User: How does this nanobody sit on its target, the VapC9 PIN-like domain-containing protein from Candidatus Micrarchaeota?

Target: MLEAVLDTNFLMLAHQFHVDIFGELRELLGGYKAVTCEGVIRELQRLSLEKGDDSAAARYALKMLKMREVEVKSNAGEVDEWILEYCAKKGAVACTVDKELVEKLKKEGVRVVVLRGKSRLQLA

Starting nanobody: QVQLVESGGGLVQPGRSLRLSCAASGYPVDLYWNAWYRQAPGKQRELVASIDFLGKLNYADSVKGRFTISRDNGKNTVYLQMNSLKPEDTAVYYCNVVEKEYWGQGTQVTVSS

Structure prediction before any mutation:
Amino acid sequence: MLEAVLDTNFLMLAHQFHVDIFGELRELLGGYKAVTCEGVIRELQRLSLEKGDDSAAARYALKMLKMREVEVKSNAGEVDEWILEYCAKKGAVACTVDKELVEKLKKEGVRVVVLRGKSRLQLA
Amino acid sequence: QVQLVESGGGLVQPGRSLRLSCAASGYPVDLYWNAWYRQAPGKQRELVASIDFLGKLNYADSVKGRFTISRDNGKNTVYLQMNSLKPEDTAVYYCNVVEKEYWGQGTQVTVSS
Repeated sequence: MLEAVLDTNFLMLAHQFHVDIFGELRELLGGYKAVTCEGVIRELQRLSLEKGDDSAAARYALKMLKMREVEVKSNAGEVDEWILEYCAKKGAVACTVDKELVEKLKKEGVRVVVLRGKSRLQLA
Repeated sequence: QVQLVESGGGLVQPGRSLRLSCAASGYPVDLYWNAWYRQAPGKQRELVASIDFLGKLNYADSVKGRFTISRDNGKNTVYLQMNSLKPEDTAVYYCNVVEKEYWGQGTQVTVSS
């Protein structure tokens, strides 16, 4: 089954821009399994307890991950490096809004889902 | 604000049990990594037990089979059940959320004849 790997800022889009990221991914990819890693969970947890606008988005992301039973993988090293290696080796789709990571993923032949016009997801 | 309040410590004889409670406010306990640490005089604070976002449990080797971490989401409380207590379990016990960032005040556990 196709895997879609979710990064921290991508998960926060649902609250920040009122985007149904899981519904949009289903429309875009069809059958897929959402996955993330422990590093993303830890970053969301840290952001959710800090002051600022990101706190609410991070808390909402954690609730979505729990309700949707998103698979959480162990990662060695930094999150971005893990995403790059995992997606390249597994043929997974990467879901990120980090422009630098998008370019690295595209160089490795990894399909990337990004946000278009702050309202819809698309393949980059 | 995040607040963590430990309770349940005390003086007990070896072989007895205690249950520590960590009442949390400012966040729902089931969305976070929660842990119990302990610190004996003159020693570094050490991880005793943790429960993660998915409910996965981890224990220090010295307490495996004797201690159990759990949480009650309805009461927003994390517990440490400590059975078969030994003198070497004597320490201040701290609850923690988001590793090393948010701590309770600690509760003293003393295991002595």

Model: The structures here are models, so every effect on binding is a prediction rather than a measurement. Numbering runs sequentially along each chain, with no antibody scheme.

The binder covers a mostly helical surface. Leu31 and Tyr32 of CDR1 and Phe53 of CDR2 gather around target Leu62, while binder Val2, Tyr27, Val98 and Tyr102 surround target Leu49. In CDR3, Glu99 and Glu101 form salt bridges with target Arg42 and Arg46.

User: What happens with L31V and E99K?

Model: Binder Leu31 packs against target Leu62, Lys63 and Lys66, with a backbone hydrogen bond to Gln45, and Glu99 pairs with Arg42. Predicted affinity falls sharply, and no reliable pose emerges. Valine has less reach and lysine may repel Arg42, so either could be responsible.

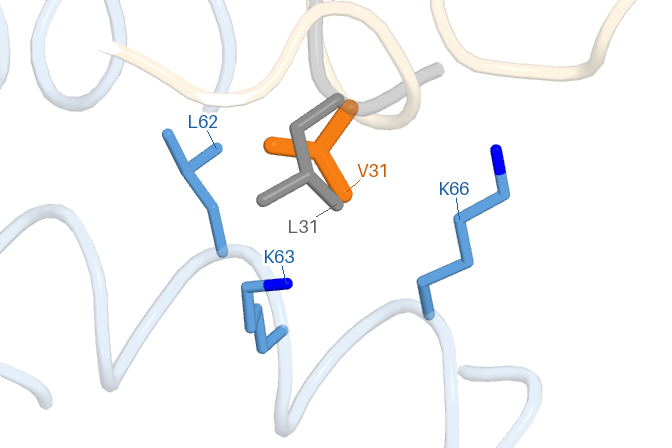
L31V beside target Leu62, Lys63 and Lys66, with the old side chain gray, the new one orange and target residues blue. The close-ups each come from a single predicted structure, whose polar contacts are dashed; the text goes by what most predictions agree on, which may be fewer bonds.

User: And D30M with Y32V?

Model: Binder Asp30 hydrogen-bonds through its backbone to target Lys66. Tyr32 lies against Gln45, Leu49 and Leu62 and hydrogen-bonds to Ser48. The pair is predicted to impair binding. Met30 keeps the backbone bond, but Val32 reaches only Gln45. New CDR1 contacts with target Arg59 apparently do not replace the ring.

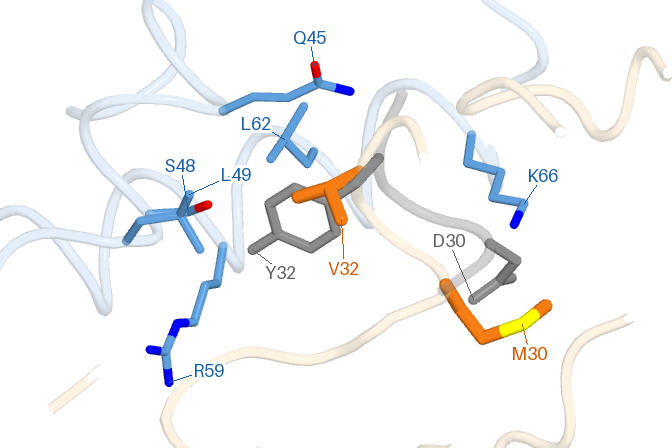
Y32V and D30M with target Gln45, Ser48, Leu49, Arg59, Leu62 and Lys66.

User: What about P28M and Y32D?

Model: Binder Pro28 only grazes target Arg59, while Tyr32 spans the Gln45 to Leu62 patch. Predicted affinity falls. Met28 settles against Arg59 and Lys63, but Asp32 retains only Gln45, and binder Tyr102 leaves Leu49. A short, charged side chain probably suits those leucines poorly.

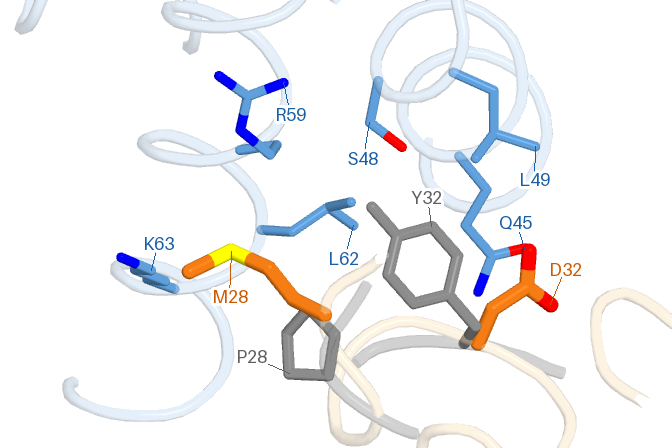
Y32D and P28M with target Gln45, Ser48, Leu49, Arg59, Leu62 and Lys63.

User: How do D30F and F53D fare?

Model: Binder Asp30 and Phe53 both make backbone bonds to target Lys66, and Phe53 also nestles among Ile41, Leu62, Leu65 and Lys66. This variant is predicted to be severely damaging, with no dependable pose. Burying a carboxylate in that greasy patch is a likely cost, though Phe30 may contribute.

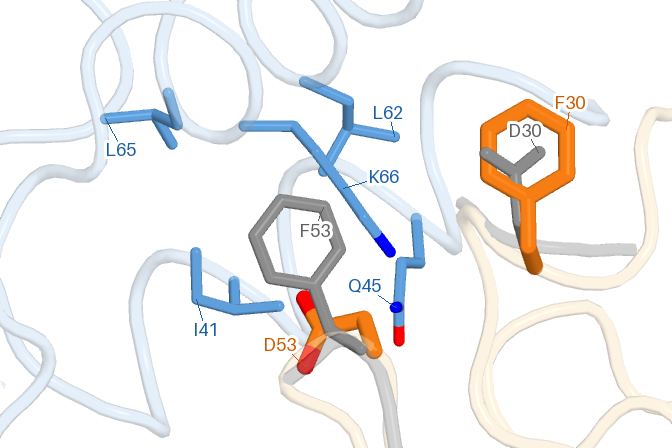
F53D and D30F laid onto the earlier design's pose, with target Ile41, Gln45, Leu62, Leu65 and Lys66.

User: What do G26D and L54K do?

Model: Binder Gly26 brushes target Arg59, and Leu54 rests on Val72. Predicted affinity rises, making this the current lead. Asp26 forms a backbone hydrogen bond to Arg59, Lys54 only skims Val72, and binder Val98 picks up Arg46. An acid near Arg59 plausibly helps, but neither mutation is tested alone.

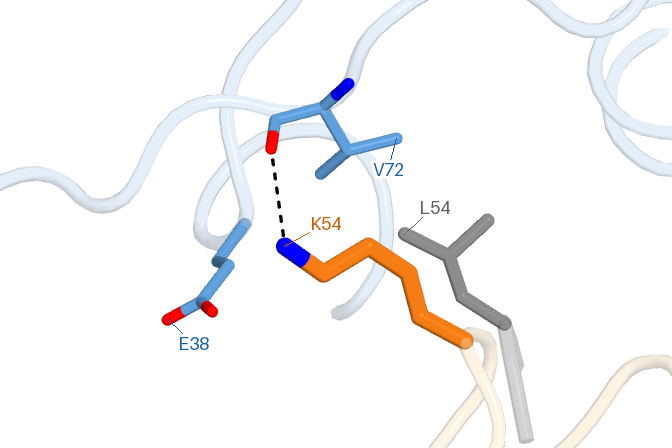
L54K with target Glu38 and Val72.

User: Suppose that lead takes Y32S, W33L, F53E and V97W.

Model: Binder Tyr32 and Phe53 flank target Leu62, Trp33 grazes Gln45, and Val97 touches Leu49. The combination is predicted to impair binding greatly, and the model finds no trustworthy pose. Losing both rings around Leu62 could explain it, although the four effects cannot be separated.

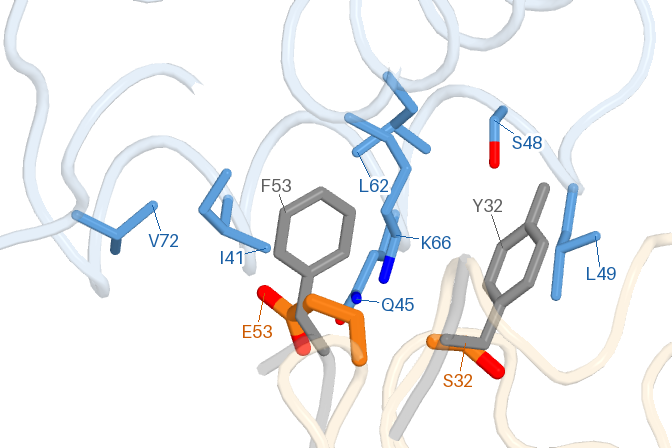
F53E and Y32S laid onto the earlier design's pose, with target Ile41, Gln45, Ser48, Leu49, Leu62, Lys66 and Val72.

User: What about Y102N alone?

Model: Binder Tyr102 packs against target Leu49 and hydrogen-bonds to its backbone. The mutation is predicted to be damaging. Asn102 makes no lasting contact, binder Tyr32 loses Leu62, and Val98 loses Arg46. Asparagine seems too short to hold this edge of the interface.

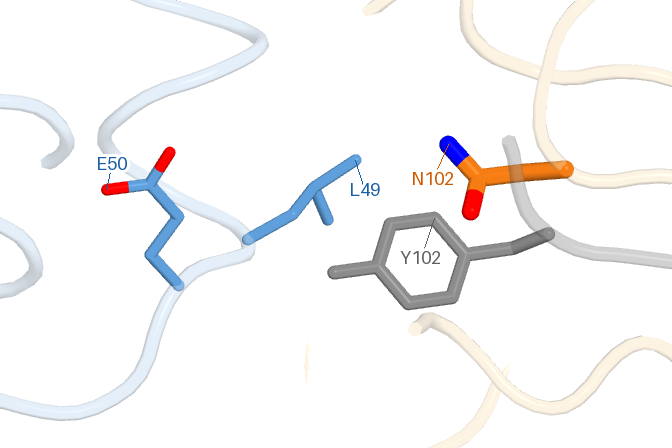
Y102N with target Leu49 and Glu50.

User: And V98N?

Model: Binder Val98 contacts target Gln45, Arg46 and Leu49. The change is predicted to be tolerated, with about the same affinity, and is not kept. Asn98 touches only Leu49, and binder Glu101 loses its salt bridge to Arg46, suggesting that these lost contacts contribute little.

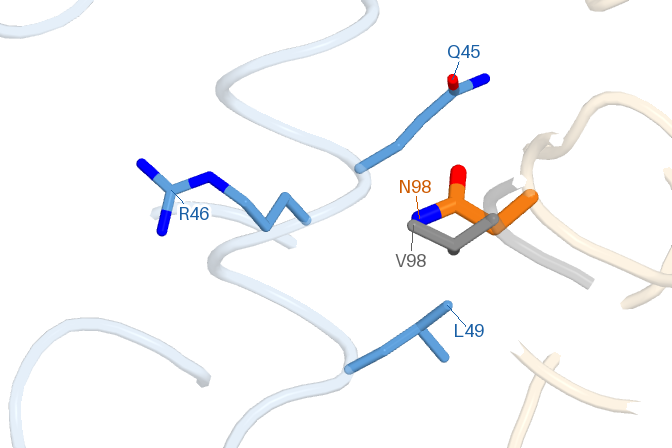
V98N with target Gln45, Arg46 and Leu49.

User: How does L31V do alongside Y102L?

Model: Binder Leu31 lies across target Leu62, Lys63 and Lys66, and Tyr102 bonds to the Leu49 backbone. Here predicted affinity falls. Val31 keeps Gln45 and Leu62 but misses both lysines, while Leu102 touches Leu49 without the hydrogen bond. Binder Asp26 also loses Arg59 as Tyr27 takes it up. Either shorter side chain may be at fault.

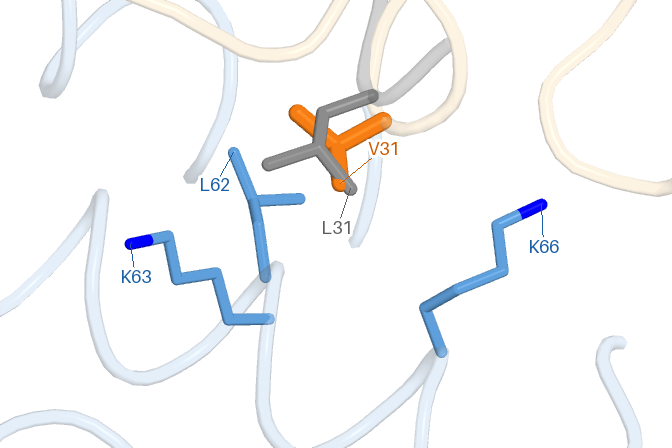
L31V with target Leu62, Lys63 and Lys66.

User: What comes of D30Q, Y32H, F53D and E101W?

Model: Binder Asp30 bonds to target Lys66, Tyr32 and Phe53 cover Leu62, and Glu101 pairs with Arg46. A steep fall in affinity is predicted, with no credible pose. Making both aromatic positions more polar is a plausible cause, but nothing isolates it.

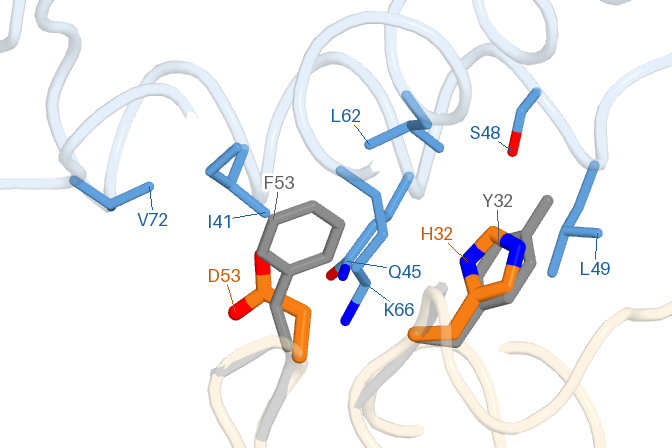
Y32H and F53D laid onto the earlier design's pose, with target Ile41, Gln45, Ser48, Leu49, Leu62, Lys66 and Val72.

User: What about V98N, E99Y, E101M and Y102I in CDR3?

Model: Binder Val98 and Tyr102 touch target Leu49, Glu101 pairs with Arg46, and Glu99 has no stable partner in the current lead. Together they are predicted to improve binding, and all four carry forward. Tyr99 lies against Arg42, Met101 against Arg46 and Leu49, Asn98 against Gln45 and Leu49, and Ile102 against Leu49. Arginines offer flat faces and nonpolar stems as well as charge, so packing may serve better here than salt bridges.

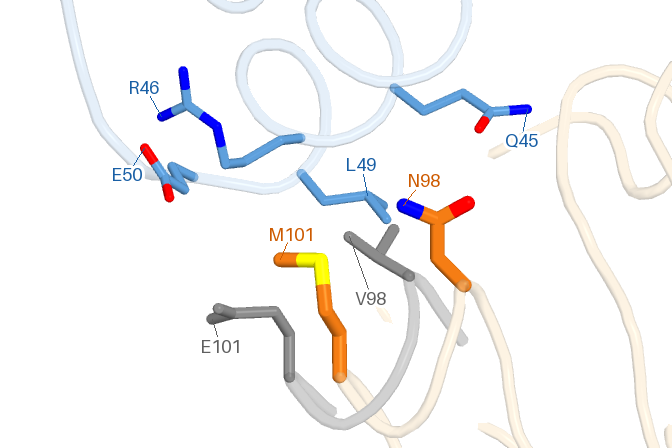
V98N and E101M with target Gln45, Arg46, Leu49 and Glu50.

User: What does P28E do?

Model: Binder Pro28 makes only glancing contact with target Lys63. Predicted affinity is essentially unchanged, so the current lead stands. Glu28 forms a salt bridge with Lys63 and binder Phe53 reaches Val72, but Asp26 loses its bond to Arg59. The gains and loss may cancel.

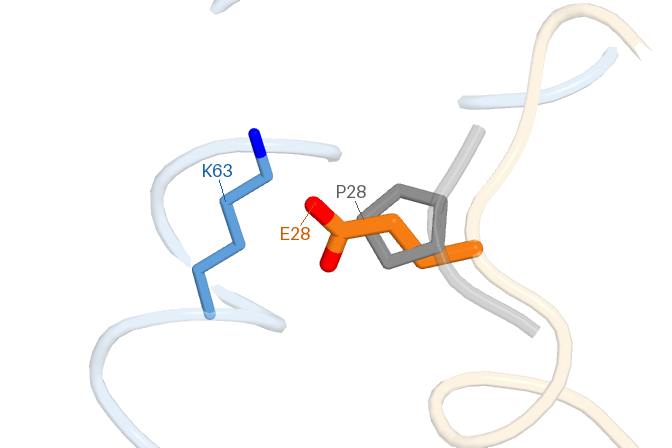
P28E with target Lys63.

User: And P28E together with K54V?

Model: Binder Pro28 again starts at the fringe of target Lys63, and Lys54 now rests on Val72. The pair is predicted to be advantageous and becomes the current lead. Glu28 bridges to Lys63, Val54 packs against Val72, and binder Phe53 adds Leu65 and Val72. Since P28E alone is neutral, valine probably makes the difference, at least alongside Glu28, by giving Val72 a compact nonpolar neighbor.

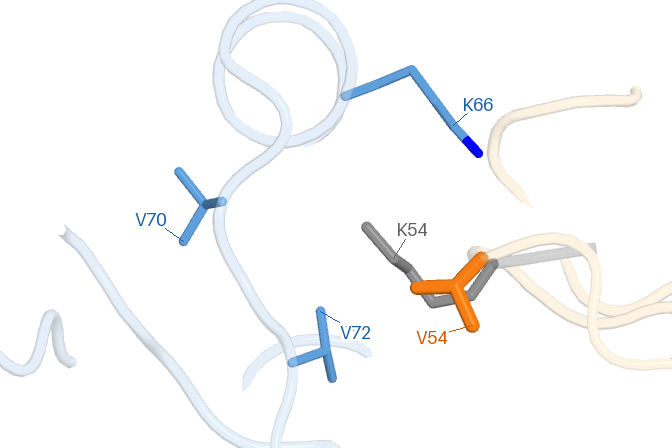
K54V with target Lys66, Val70 and Val72.

User: What happens with I102Y?

Model: Binder Ile102 sits against target Leu49. With tyrosine restored, predicted affinity rises, and the mutation is kept. Tyr102 hydrogen-bonds to the Leu49 backbone, which isoleucine's side chain cannot do. The earlier CDR3 gain therefore probably comes despite Y102I.

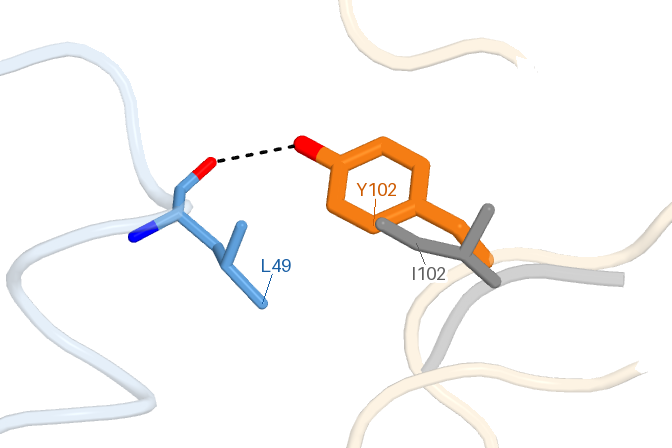
I102Y with target Leu49.

User: How about Y99N?

Model: Binder Tyr99 leans on target Arg42. This single mutation is predicted to impair binding severely. Asn99 has no steady partner, suggesting that the ring's contact with the arginine matters greatly in this version of CDR3.

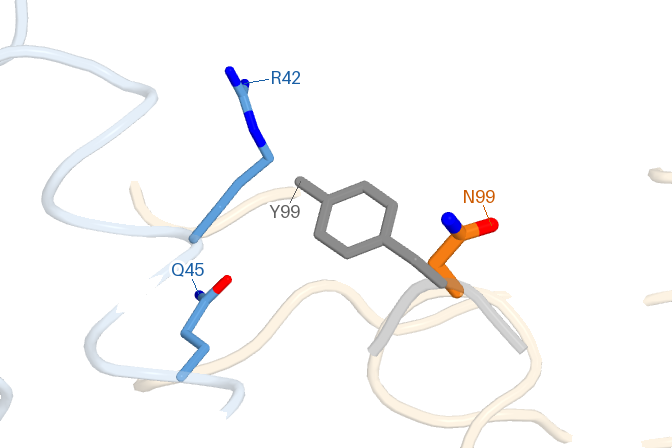
Y99N with target Arg42 and Gln45.

User: What about L31Q with Y102F?

Model: Binder Leu31 fits between target Leu62, Lys63 and Lys66, and Tyr102 bonds to the Leu49 backbone. Predicted affinity falls a long way, leaving no convincing pose. Glutamine brings a polar group into a nonpolar contact and phenylalanine lacks the hydroxyl, so both may cost something.

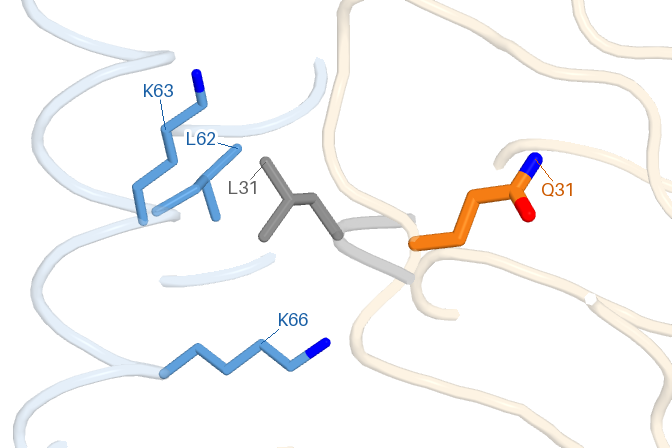
L31Q with target Leu62, Lys63 and Lys66.

User: And Y32S with W33H?

Model: Binder Tyr32 engages target Gln45, Ser48, Leu49 and Leu62, whereas Trp33 merely brushes Gln45. The variant is predicted to be highly damaging and yields no reliable pose. Serine probably cannot fill the ring's space, though Trp33 may also support the loop's shape.

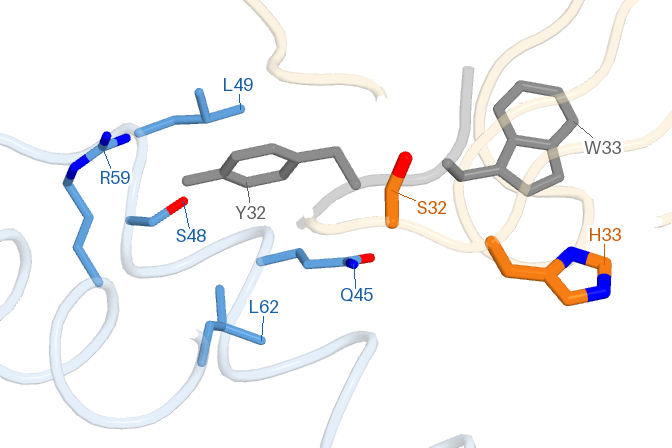
Y32S and W33H with target Gln45, Ser48, Leu49, Arg59 and Leu62.

User: What do D30G, W33Y, N98S and Y99H do?

Model: Binder Asp30 bonds to target Lys66, Trp33 skims Gln45, Asn98 touches Leu49, and Tyr99 covers Arg42. They are predicted to impair binding. Gly30 keeps the backbone bond, Tyr33 still skims Gln45, and His99 stays on Arg42, while Ser98 only grazes its target neighbors. With so much preserved, the contacts do not clearly explain the drop.

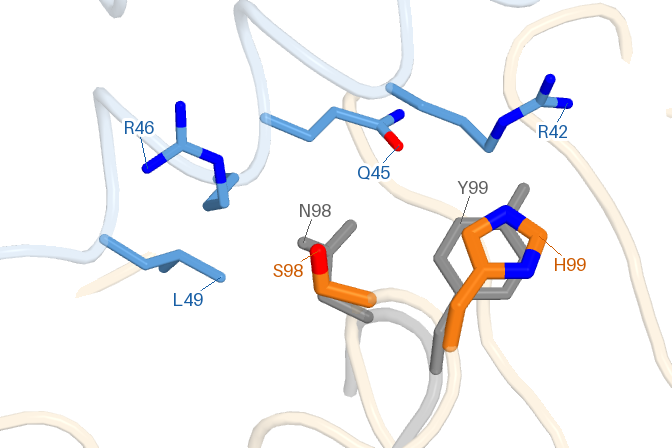
N98S and Y99H with target Arg42, Gln45, Arg46 and Leu49.

User: Which design comes out best overall?

Model: The current lead, reached with I102Y, which differs from the start by G26D, P28E, L54V, V98N, E99Y and E101M. Its interface is modeled with confidence, and its predicted binding is far better than the starting design's.

Final nanobody: QVQLVESGGGLVQPGRSLRLSCAASDYEVDLYWNAWYRQAPGKQRELVASIDFVGKLNYADSVKGRFTISRDNGKNTVYLQMNSLKPEDTAVYYCNVNYKMYWGQGTQVTVSS

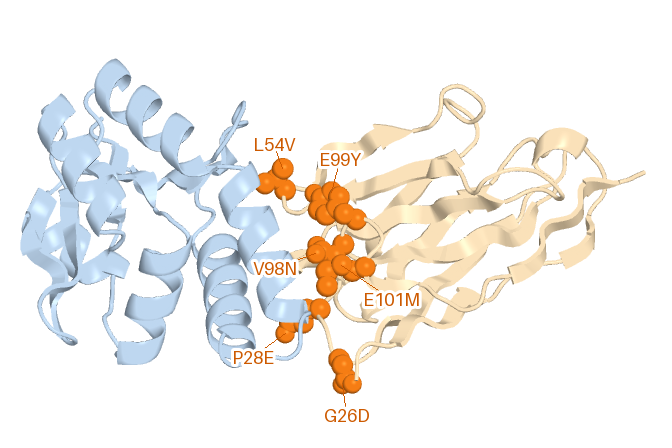
The whole final complex, with the target pale blue, the binder pale orange and side chains that differ from the start as orange spheres.

User: What does this target want from a binder?

Model: The predictions favor a nonpolar and aromatic core around target Leu49 and Leu62, built from binder Leu31, Tyr32 and Phe53, with a small hydrophobic residue at 54 facing Val72. Every variant that replaces one of those three core residues has lower predicted affinity, though always alongside other mutations.

The clearest single-mutation evidence favors binder Tyr99 against target Arg42 and Tyr102 bonding to the Leu49 backbone. Position 98 accepts valine or asparagine, and methionine at 101 fits beside Leu49. Acids at 26 and 28 sit comfortably near target Arg59 and Lys63, although the Glu28 salt bridge alone brings no predicted gain.

The predictions argue against shrinking the core side chains, putting acids at 32 or 53, and trading either CDR3 tyrosine for a short polar residue. Despite its many arginines and lysines, this surface appears to reward close packing more than added negative charge.